The target is an acyl-CoA dehydrogenase family protein from Halobacteria, or possibly one domain of it. Its site is mostly helical, with one loop, and mixes hydrophobic and charged side chains. All structures and binding effects described here are computed, and none has been measured.

Target sequence: MGEIDRGFQTAMNWIGAGRIKIAASAVGSSQYLLDLATDYARDRETFGKPIGHRQGISFQLADLATDIEQVRQLYRYAAWKIDSGKRARKEESMAKLRGAQLNNDAADVAMQVYGGAGFMKDTPIERQYRSARVLRIFEGTDEIQKRTIARELI

Starting binder: SDEEAMEILKEILEILKEGGGSEESLEKILKILAKNIHSLELDVLSEIADIYDYYGGDEDKLEKAIFEMKQVDDEEERFKIVEKYLQ

Co-folded model of the target and the binder:
Amino acid sequence: MGEIDRGFQTAMNWIGAGRIKIAASAVGSSQYLLDLATDYARDRETFGKPIGHRQGISFQLADLATDIEQVRQLYRYAAWKIDSGKRARKEESMAKLRGAQLNNDAADVAMQVYGGAGFMKDTPIERQYRSARVLRIFEGTDEIQKRTIARELI
Amino acid sequence: SDEEAMEILKEILEILKEGGGSEESLEKILKILAKNIHSLELDVLSEIADIYDYYGGDEDKLEKAIFEMKQVDDEEERFKIVEKYLQ
């Protein structure tokens, strides 16, 4: 009587898959931005060396790569809990919260590495800004996720 | 389209800011969903659920209504689902 059918659990928790999709999309977009920024930092030279050899740039790229992996593992954990028939509402909100923050950070780092070139219309970076707009629809998006997380703790 | 989804989310946010998770707000939201459900992706639907919950709505009730509406191609039949979830 208390055992949850995997099919029944999937029907009752499918909105959670939407939150995980948002986090995964943010990770995918952030990874793409990291790849673009890394390629540019390797290829663009000033003073006879790739700009990626500057610690101010390379450390930002390293931080971004680390954050990407953290959010990837978090949303995979949330997905595993759902696939296991467990509720993952806290983890869904954690992944969504960190994913949105990560995507903003990735865009900022990529723009900094590209400089003025990143603002040109129809560049890969500019397209990523447009494609992420649905994830950032209203003020207070972070607060919504934080309230849910806190509710699950308290 | 992304633009249409954004407009729908803004409309729902305004409904919730004005009326909270009230039954009147739920009715307005369900009517918007009944009309638009097949143009809305799962991630957008999850955003609607999140803001509805934030403003004091019953997220489980909304989720069940959305699930039923997704199973129905005919708009008129989806509007019948609205009535089901208001009582």

At the start, binder helix 3 runs past target Trp14, Gly18 and Ile22 toward Ile144 and Arg147, and its acidic residues pair with target Arg19, Arg89, Lys96 and Arg151. Helix 4 meets target Trp14 and Ile15, while helix 1 reaches target Phe138 in the loop. Each variant is built on the running best and compared with it.

My read on L9F/E63D: probably a large loss in affinity. Binder Leu9 has no steady target contact, while binder Glu63 rests against target Ile15. The variant cannot be placed reliably on the target, so the effects of the added bulk and the shorter acid cannot be separated.

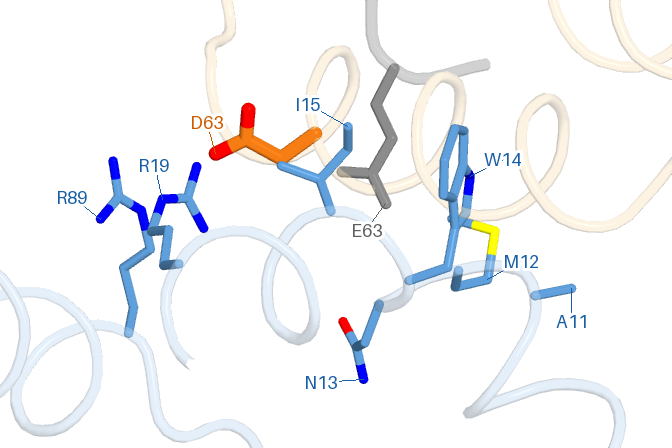
E63D near target Ile15 and Arg19, with the variant laid onto the earlier pose, the old side chain gray, the new one orange and target residues blue. These views use one predicted model apiece and draw its polar contacts as dashes; some don't hold up in repeat predictions, and the text doesn't count them.

The E41R/A49G/Y54D variant is a drop, predicted to bind far worse. Binder Glu41 grazes target Lys21, Ala49 grazes target Ile15 and Arg19, and Tyr54 lies against target Ile144 and Arg147. No dependable pose emerges. Losing the ring, putting glycine in a helix and bringing arginine near a lysine could each contribute.

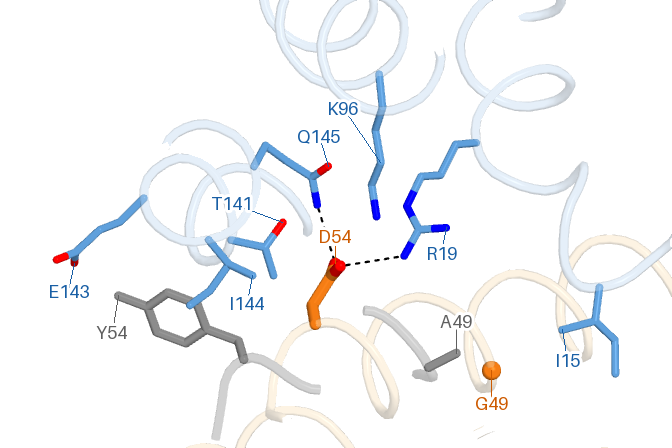
Y54D and A49G with target Ile15, Arg19 and Ile144.

Predicted affinity class for D53I/Y54I: compromised. The binder gives up Asp53's salt bridge to target Arg151 and Tyr54's contacts with target Arg147. Both isoleucines reach target Ile144, but the pose shifts and binder Leu42 leaves target Trp14, Ala17 and Gly18. The new hydrophobic contact apparently fails to make up for these losses.

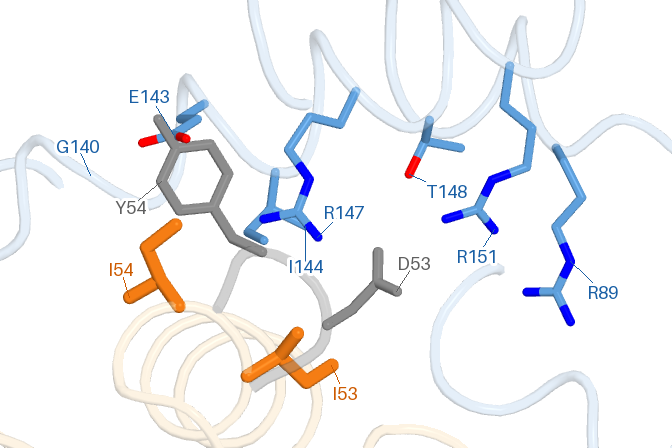
Y54I and D53I with target Ile144, Arg147 and Arg151.

My read on L13E/F67Y: probably a gain in affinity. Binder Glu13 keeps leucine's contact with target Phe138 and adds a hydrogen bond to the backbone of target Glu139. That brings like charges together, but binder Lys17 now forms a salt bridge with Glu139, which may compensate. Binder Tyr67 touches target Trp14 more lightly than phenylalanine did. The loop contacts are a plausible source of the gain, though neither substitution is tested alone. Both carry forward.

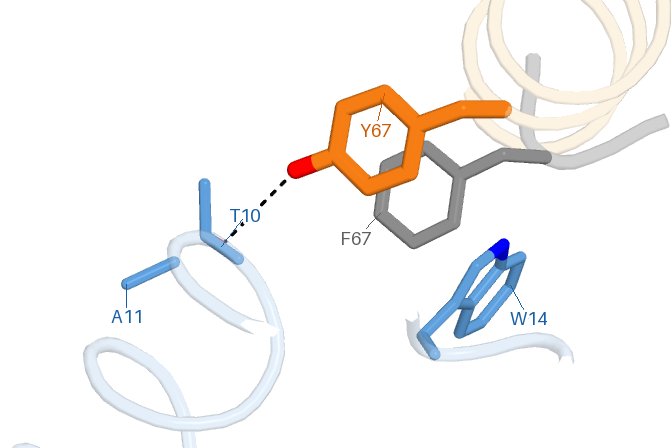
F67Y beside target Thr10, Ala11 and Trp14.

The D43E/D60E/E63D variant is a drop, with weaker predicted binding. Binder Glu43 keeps the contacts with target Lys21 and Ile22 and adds a salt bridge to the lysine. Position 60 stays clear of the target, and binder Asp63 still meets target Ile15. Elsewhere, the new polar links to target Glu139 disappear, which the local changes do not readily explain.

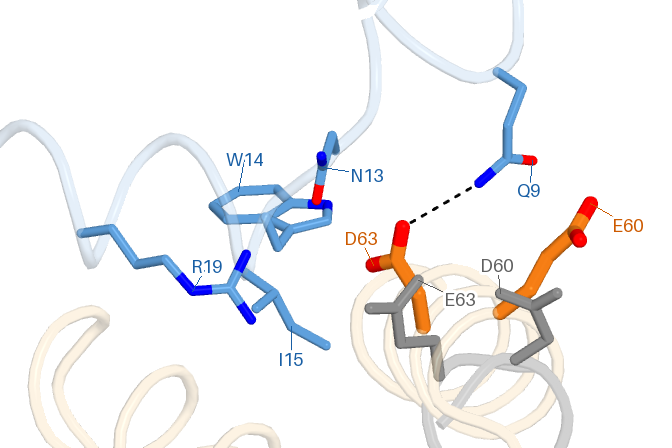
E63D and D60E near target Trp14, Ile15 and Arg19.

Predicted affinity class for L42M/I51P: essentially unaltered. Binder Met42 extends leucine's contacts with target Ala17 and Gly18 to Trp14 and Lys21. Binder Pro51 keeps target Phe138 but loses Ile144, and proline usually strains a helix. Gains and losses may cancel, and the running best stands.

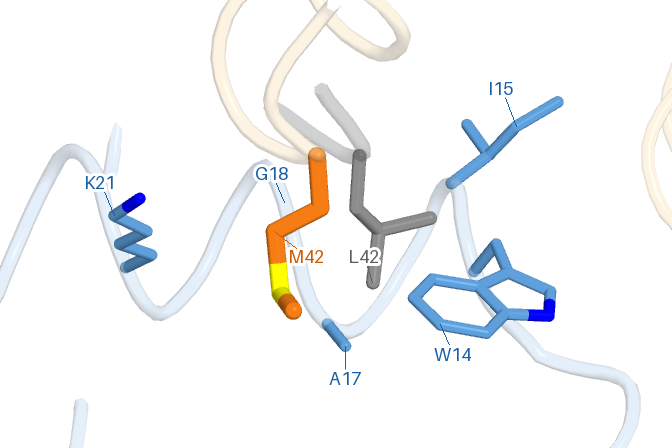
L42M with target Trp14, Ala17, Gly18 and Lys21.

My read on D43E/D60E/V72A: probably a gain in affinity. Binder Glu43 stays against target Lys21 and Ile22, Glu60 brushes target Met12, and position 72 remains off the interface. The unchanged binder Glu63 gains a salt bridge to target Arg19. D43E/D60E lost ground when paired with E63D, which suggests that glutamate's reach matters at 63, although V72A could also be helping. All three substitutions join the running best.

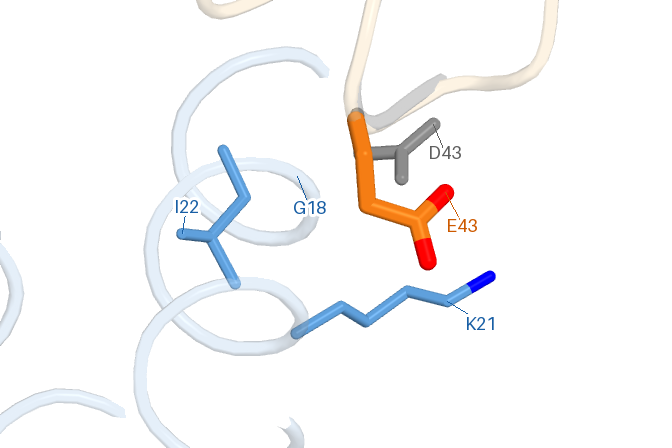
D43E beside target Gly18, Lys21 and Ile22.

The D50E/I51L/Y67R variant is a drop, expected to bind far worse. Binder Asp50 bridges target Arg19, Arg89 and Lys96, and the longer glutamate misses Arg89. Binder Leu51 loses target Phe138. Binder Tyr67, by now lying across target Thr10, Ala11 and Trp14, becomes an arginine that retains only Trp14. Even conservative swaps may fit this part of helix 3 poorly, but the blame cannot be divided.

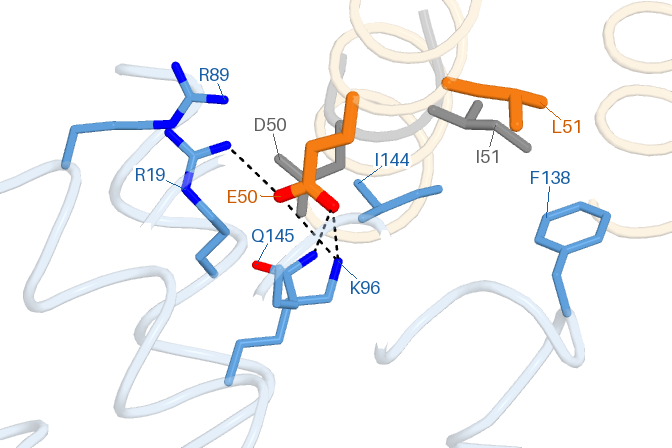
D50E and I51L with target Arg19, Arg89, Lys96 and Phe138.

Predicted affinity class for E47R/Y54Q/E59M: severely compromised. Binder Glu47 pairs with target Lys96, Glu59 pairs with target Arg19 and Arg89, and Tyr54 covers target Ile144 and Arg147. The variant has no trustworthy pose. Reversing one acid and removing another probably suits this basic surface badly, and the ring is gone too.

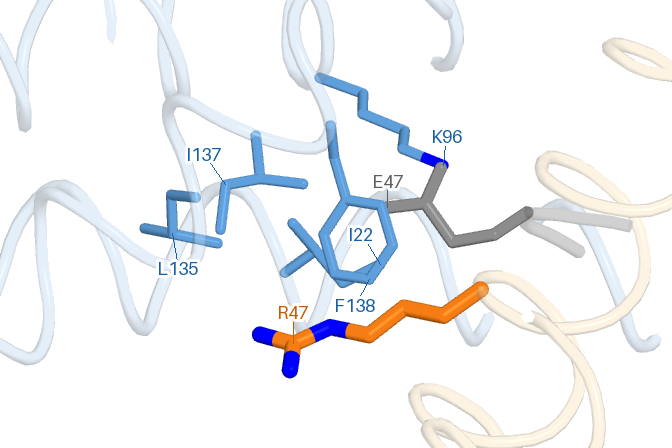
E47R near target Ile22, Lys96 and Phe138.

My read on M6K/I51M: probably a large loss in affinity. Binder Met6 sits against target Val134 and Ile137, whereas lysine only skims Val134. Binder Met51 keeps target Phe138, but other helix 1 contacts with the loop fall away. A charge on this hydrophobic patch may loosen helix 1, though I51M could share the cost.

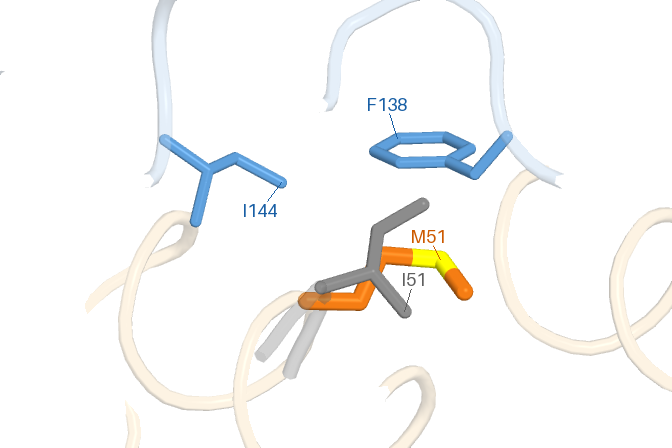
I51M beside target Phe138 and Ile144.

The I51W/E63Y variant is a drop, modelled as binding worse. Binder Trp51 adds target Ile144 to its Phe138 contact. Binder Tyr63 spreads from target Ile15 onto Phe8, Ala11 and Met12, but trades salt bridges with target Arg19 and Arg87 for a hydrogen bond to Arg19. Helix 1 also loses loop contacts. The extra aromatic surface seems not to repay what it displaces.

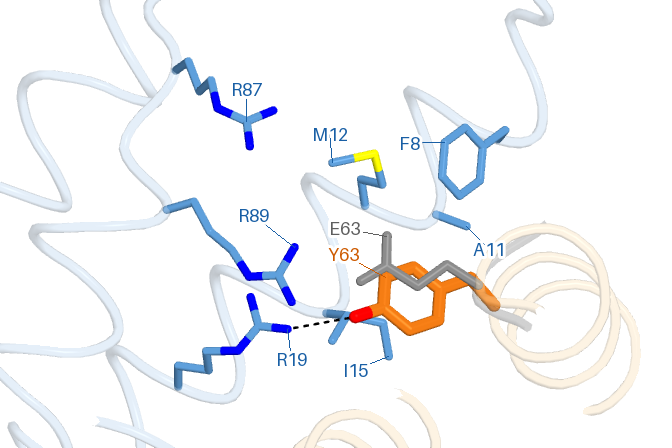
E63Y among target Phe8, Met12, Ile15, Arg19 and Arg87.

Predicted affinity class for E43D/E59L: compromised. Binder Asp43 meets target Lys21 and Ile22 just as glutamate does. Binder Leu59 forfeits the salt bridges to target Arg19 and Arg89 and only brushes target Ile15. The missing charge is the likelier cause, although the reversion at 43 may count too.

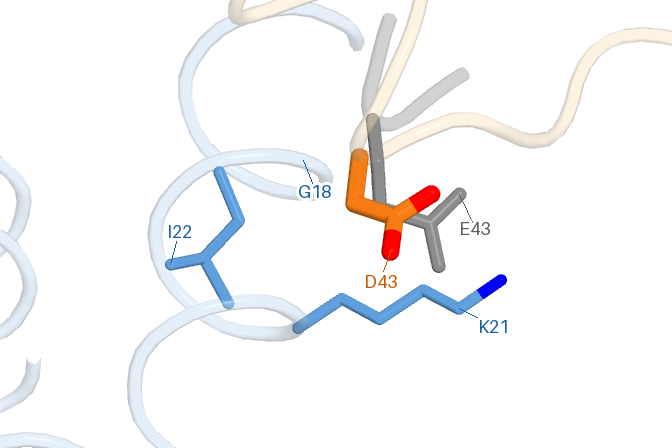
E43D beside target Gly18, Lys21 and Ile22.

My read on A49S/D53Y: probably a gain in affinity. Binder Ser49, like alanine, makes only glancing contact with target Ile15 and Arg19. Binder Tyr53 gives up aspartate's salt bridge to target Arg151 and its backbone hydrogen bond with target Arg147, and instead lies against Arg147, Thr148 and Arg151. A broad ring can nestle along arginine side chains, and the earlier isoleucine here met only Ile144. That points to the tyrosine without isolating it. Both substitutions carry forward.

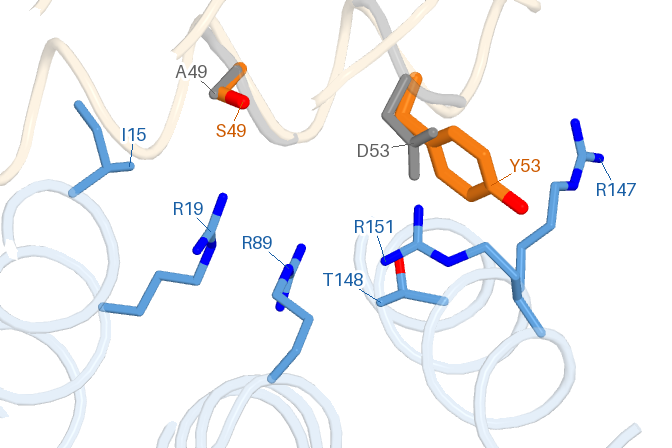
D53Y and A49S with target Ile15, Arg19, Arg147, Thr148 and Arg151.

The E13I/I51E/K64L variant is a drop, predicted to bind worse. Binder positions 13 and 64 keep their respective contacts with target Phe138 and Phe8. Binder Glu51 replaces a firm contact with Phe138 by faint ones with target Phe138, Glu139 and Ile144. An acid between hydrophobic residues and another acid is a plausible liability.

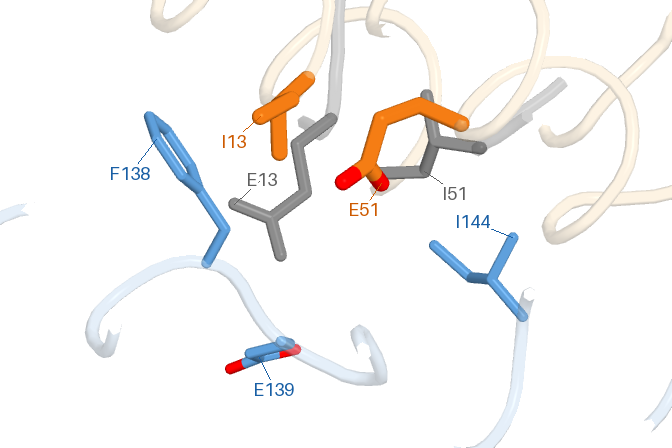
E13I and I51E with target Phe138, Glu139 and Ile144.

Predicted affinity class for L9A/E43N/E59W: compromised. Binder Leu9, by now against target Ile137 and Phe138, loses both as alanine. The binder adopts a different pose, with Asn43 leaving target Lys21 and Ile22 for a backbone hydrogen bond with target Asp83. Binder Trp59 replaces salt bridges to target Arg89 and Arg151 with contacts that include target Phe8, Ile22 and Phe138. These belong to another arrangement and say little about tryptophan's fit in the old one.

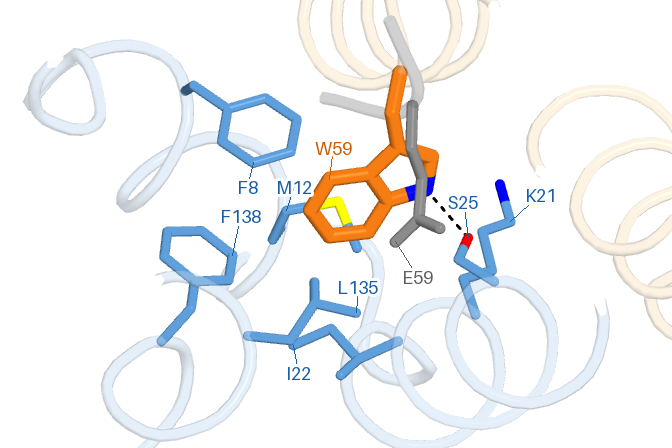
E59W among target Phe8, Ile22, Leu135 and Phe138, with the old binder laid onto the new pose.

My read on K17I/E47V: probably a large loss in affinity. Binder Lys17 is only lightly in touch with target Glu139, and isoleucine makes no steady contact. Binder Val47 loses the salt bridge to target Lys96 and most of the contact with target Ile22. Glutamate offers both reach and charge, so its removal looks like the larger cost.

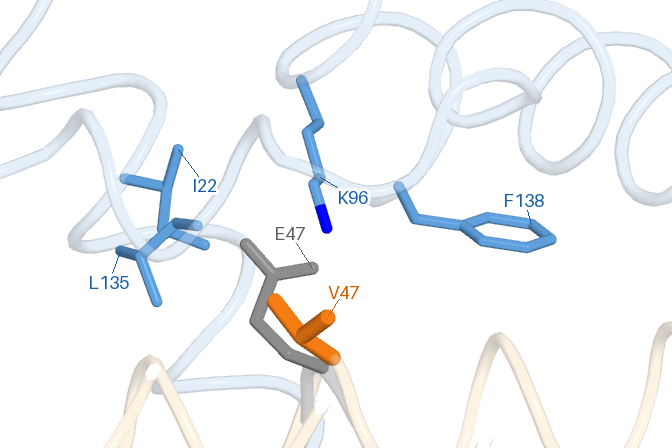
E47V near target Ile22, Lys96 and Leu135.

The E13L/D50Y/Y67L variant is a drop, with far weaker predicted binding. It changes the binder residues facing target Phe138 and Trp14, and replaces Asp50, which bridges target Arg19, Arg89 and Lys96 and hydrogen-bonds to target Gln145. The pose becomes too uncertain to interpret. Leucine at 13 was compatible with the starting pose, so a bulky neutral ring in the basic cluster is the stronger suspect, with Y67L also possible.

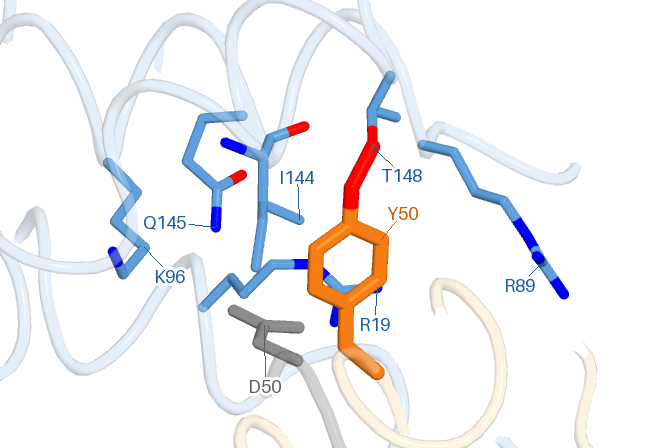
D50Y among target Arg19, Arg89, Lys96 and Gln145.

The best design overall carries L13E/D43E/A49S/D53Y/D60E/F67Y/V72A. It is predicted to bind far better than the start, with a confidently modelled interface.

Final binder: SDEEAMEILKEIEEILKEGGGSEESLEKILKILAKNIHSLELEVLSEISDIYYYYGGDEEKLEKAIYEMKQADDEEERFKIVEKYLQ

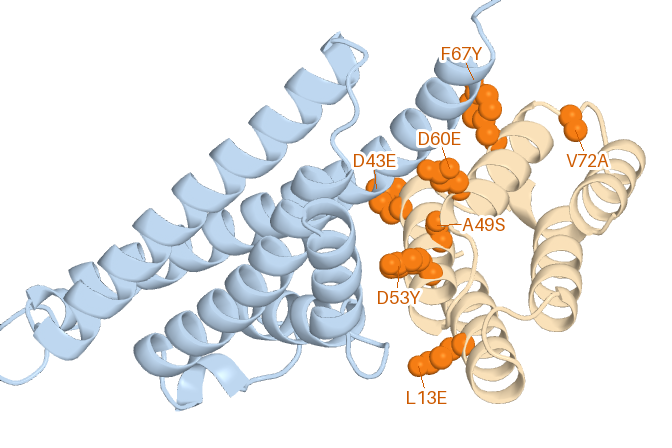
The whole final complex, with the target pale blue, the binder pale orange and side chains that differ from the start as orange spheres.

Because substitutions came in groups, preferences at single positions remain inferences. The predictions favor an acidic core on the binder: Asp50 among target Arg19, Arg89 and Lys96, Glu47 at target Lys96, Glu59 at target Arg89 and Arg151, and a full-length Glu63 at target Arg19. They favor tyrosines at binder 53 and 54 along the target surface from Ile144 to Arg151. Target Trp14 is covered by binder Leu42, Leu45, Ile66 and Tyr67. Target Val134, Ile137 and Phe138 suit hydrophobic partners, supplied by binder Met6, Leu9 and Ile51, with Glu13 alongside.

The predictions disfavor neutralizing, reversing or resizing the core acids, removing the ring at binder 54, and putting charge at binder 6 or 51. They also give no reason to trade an established salt bridge for hydrophobic bulk, except at binder 53, where a ring stays in contact with the same target arginines.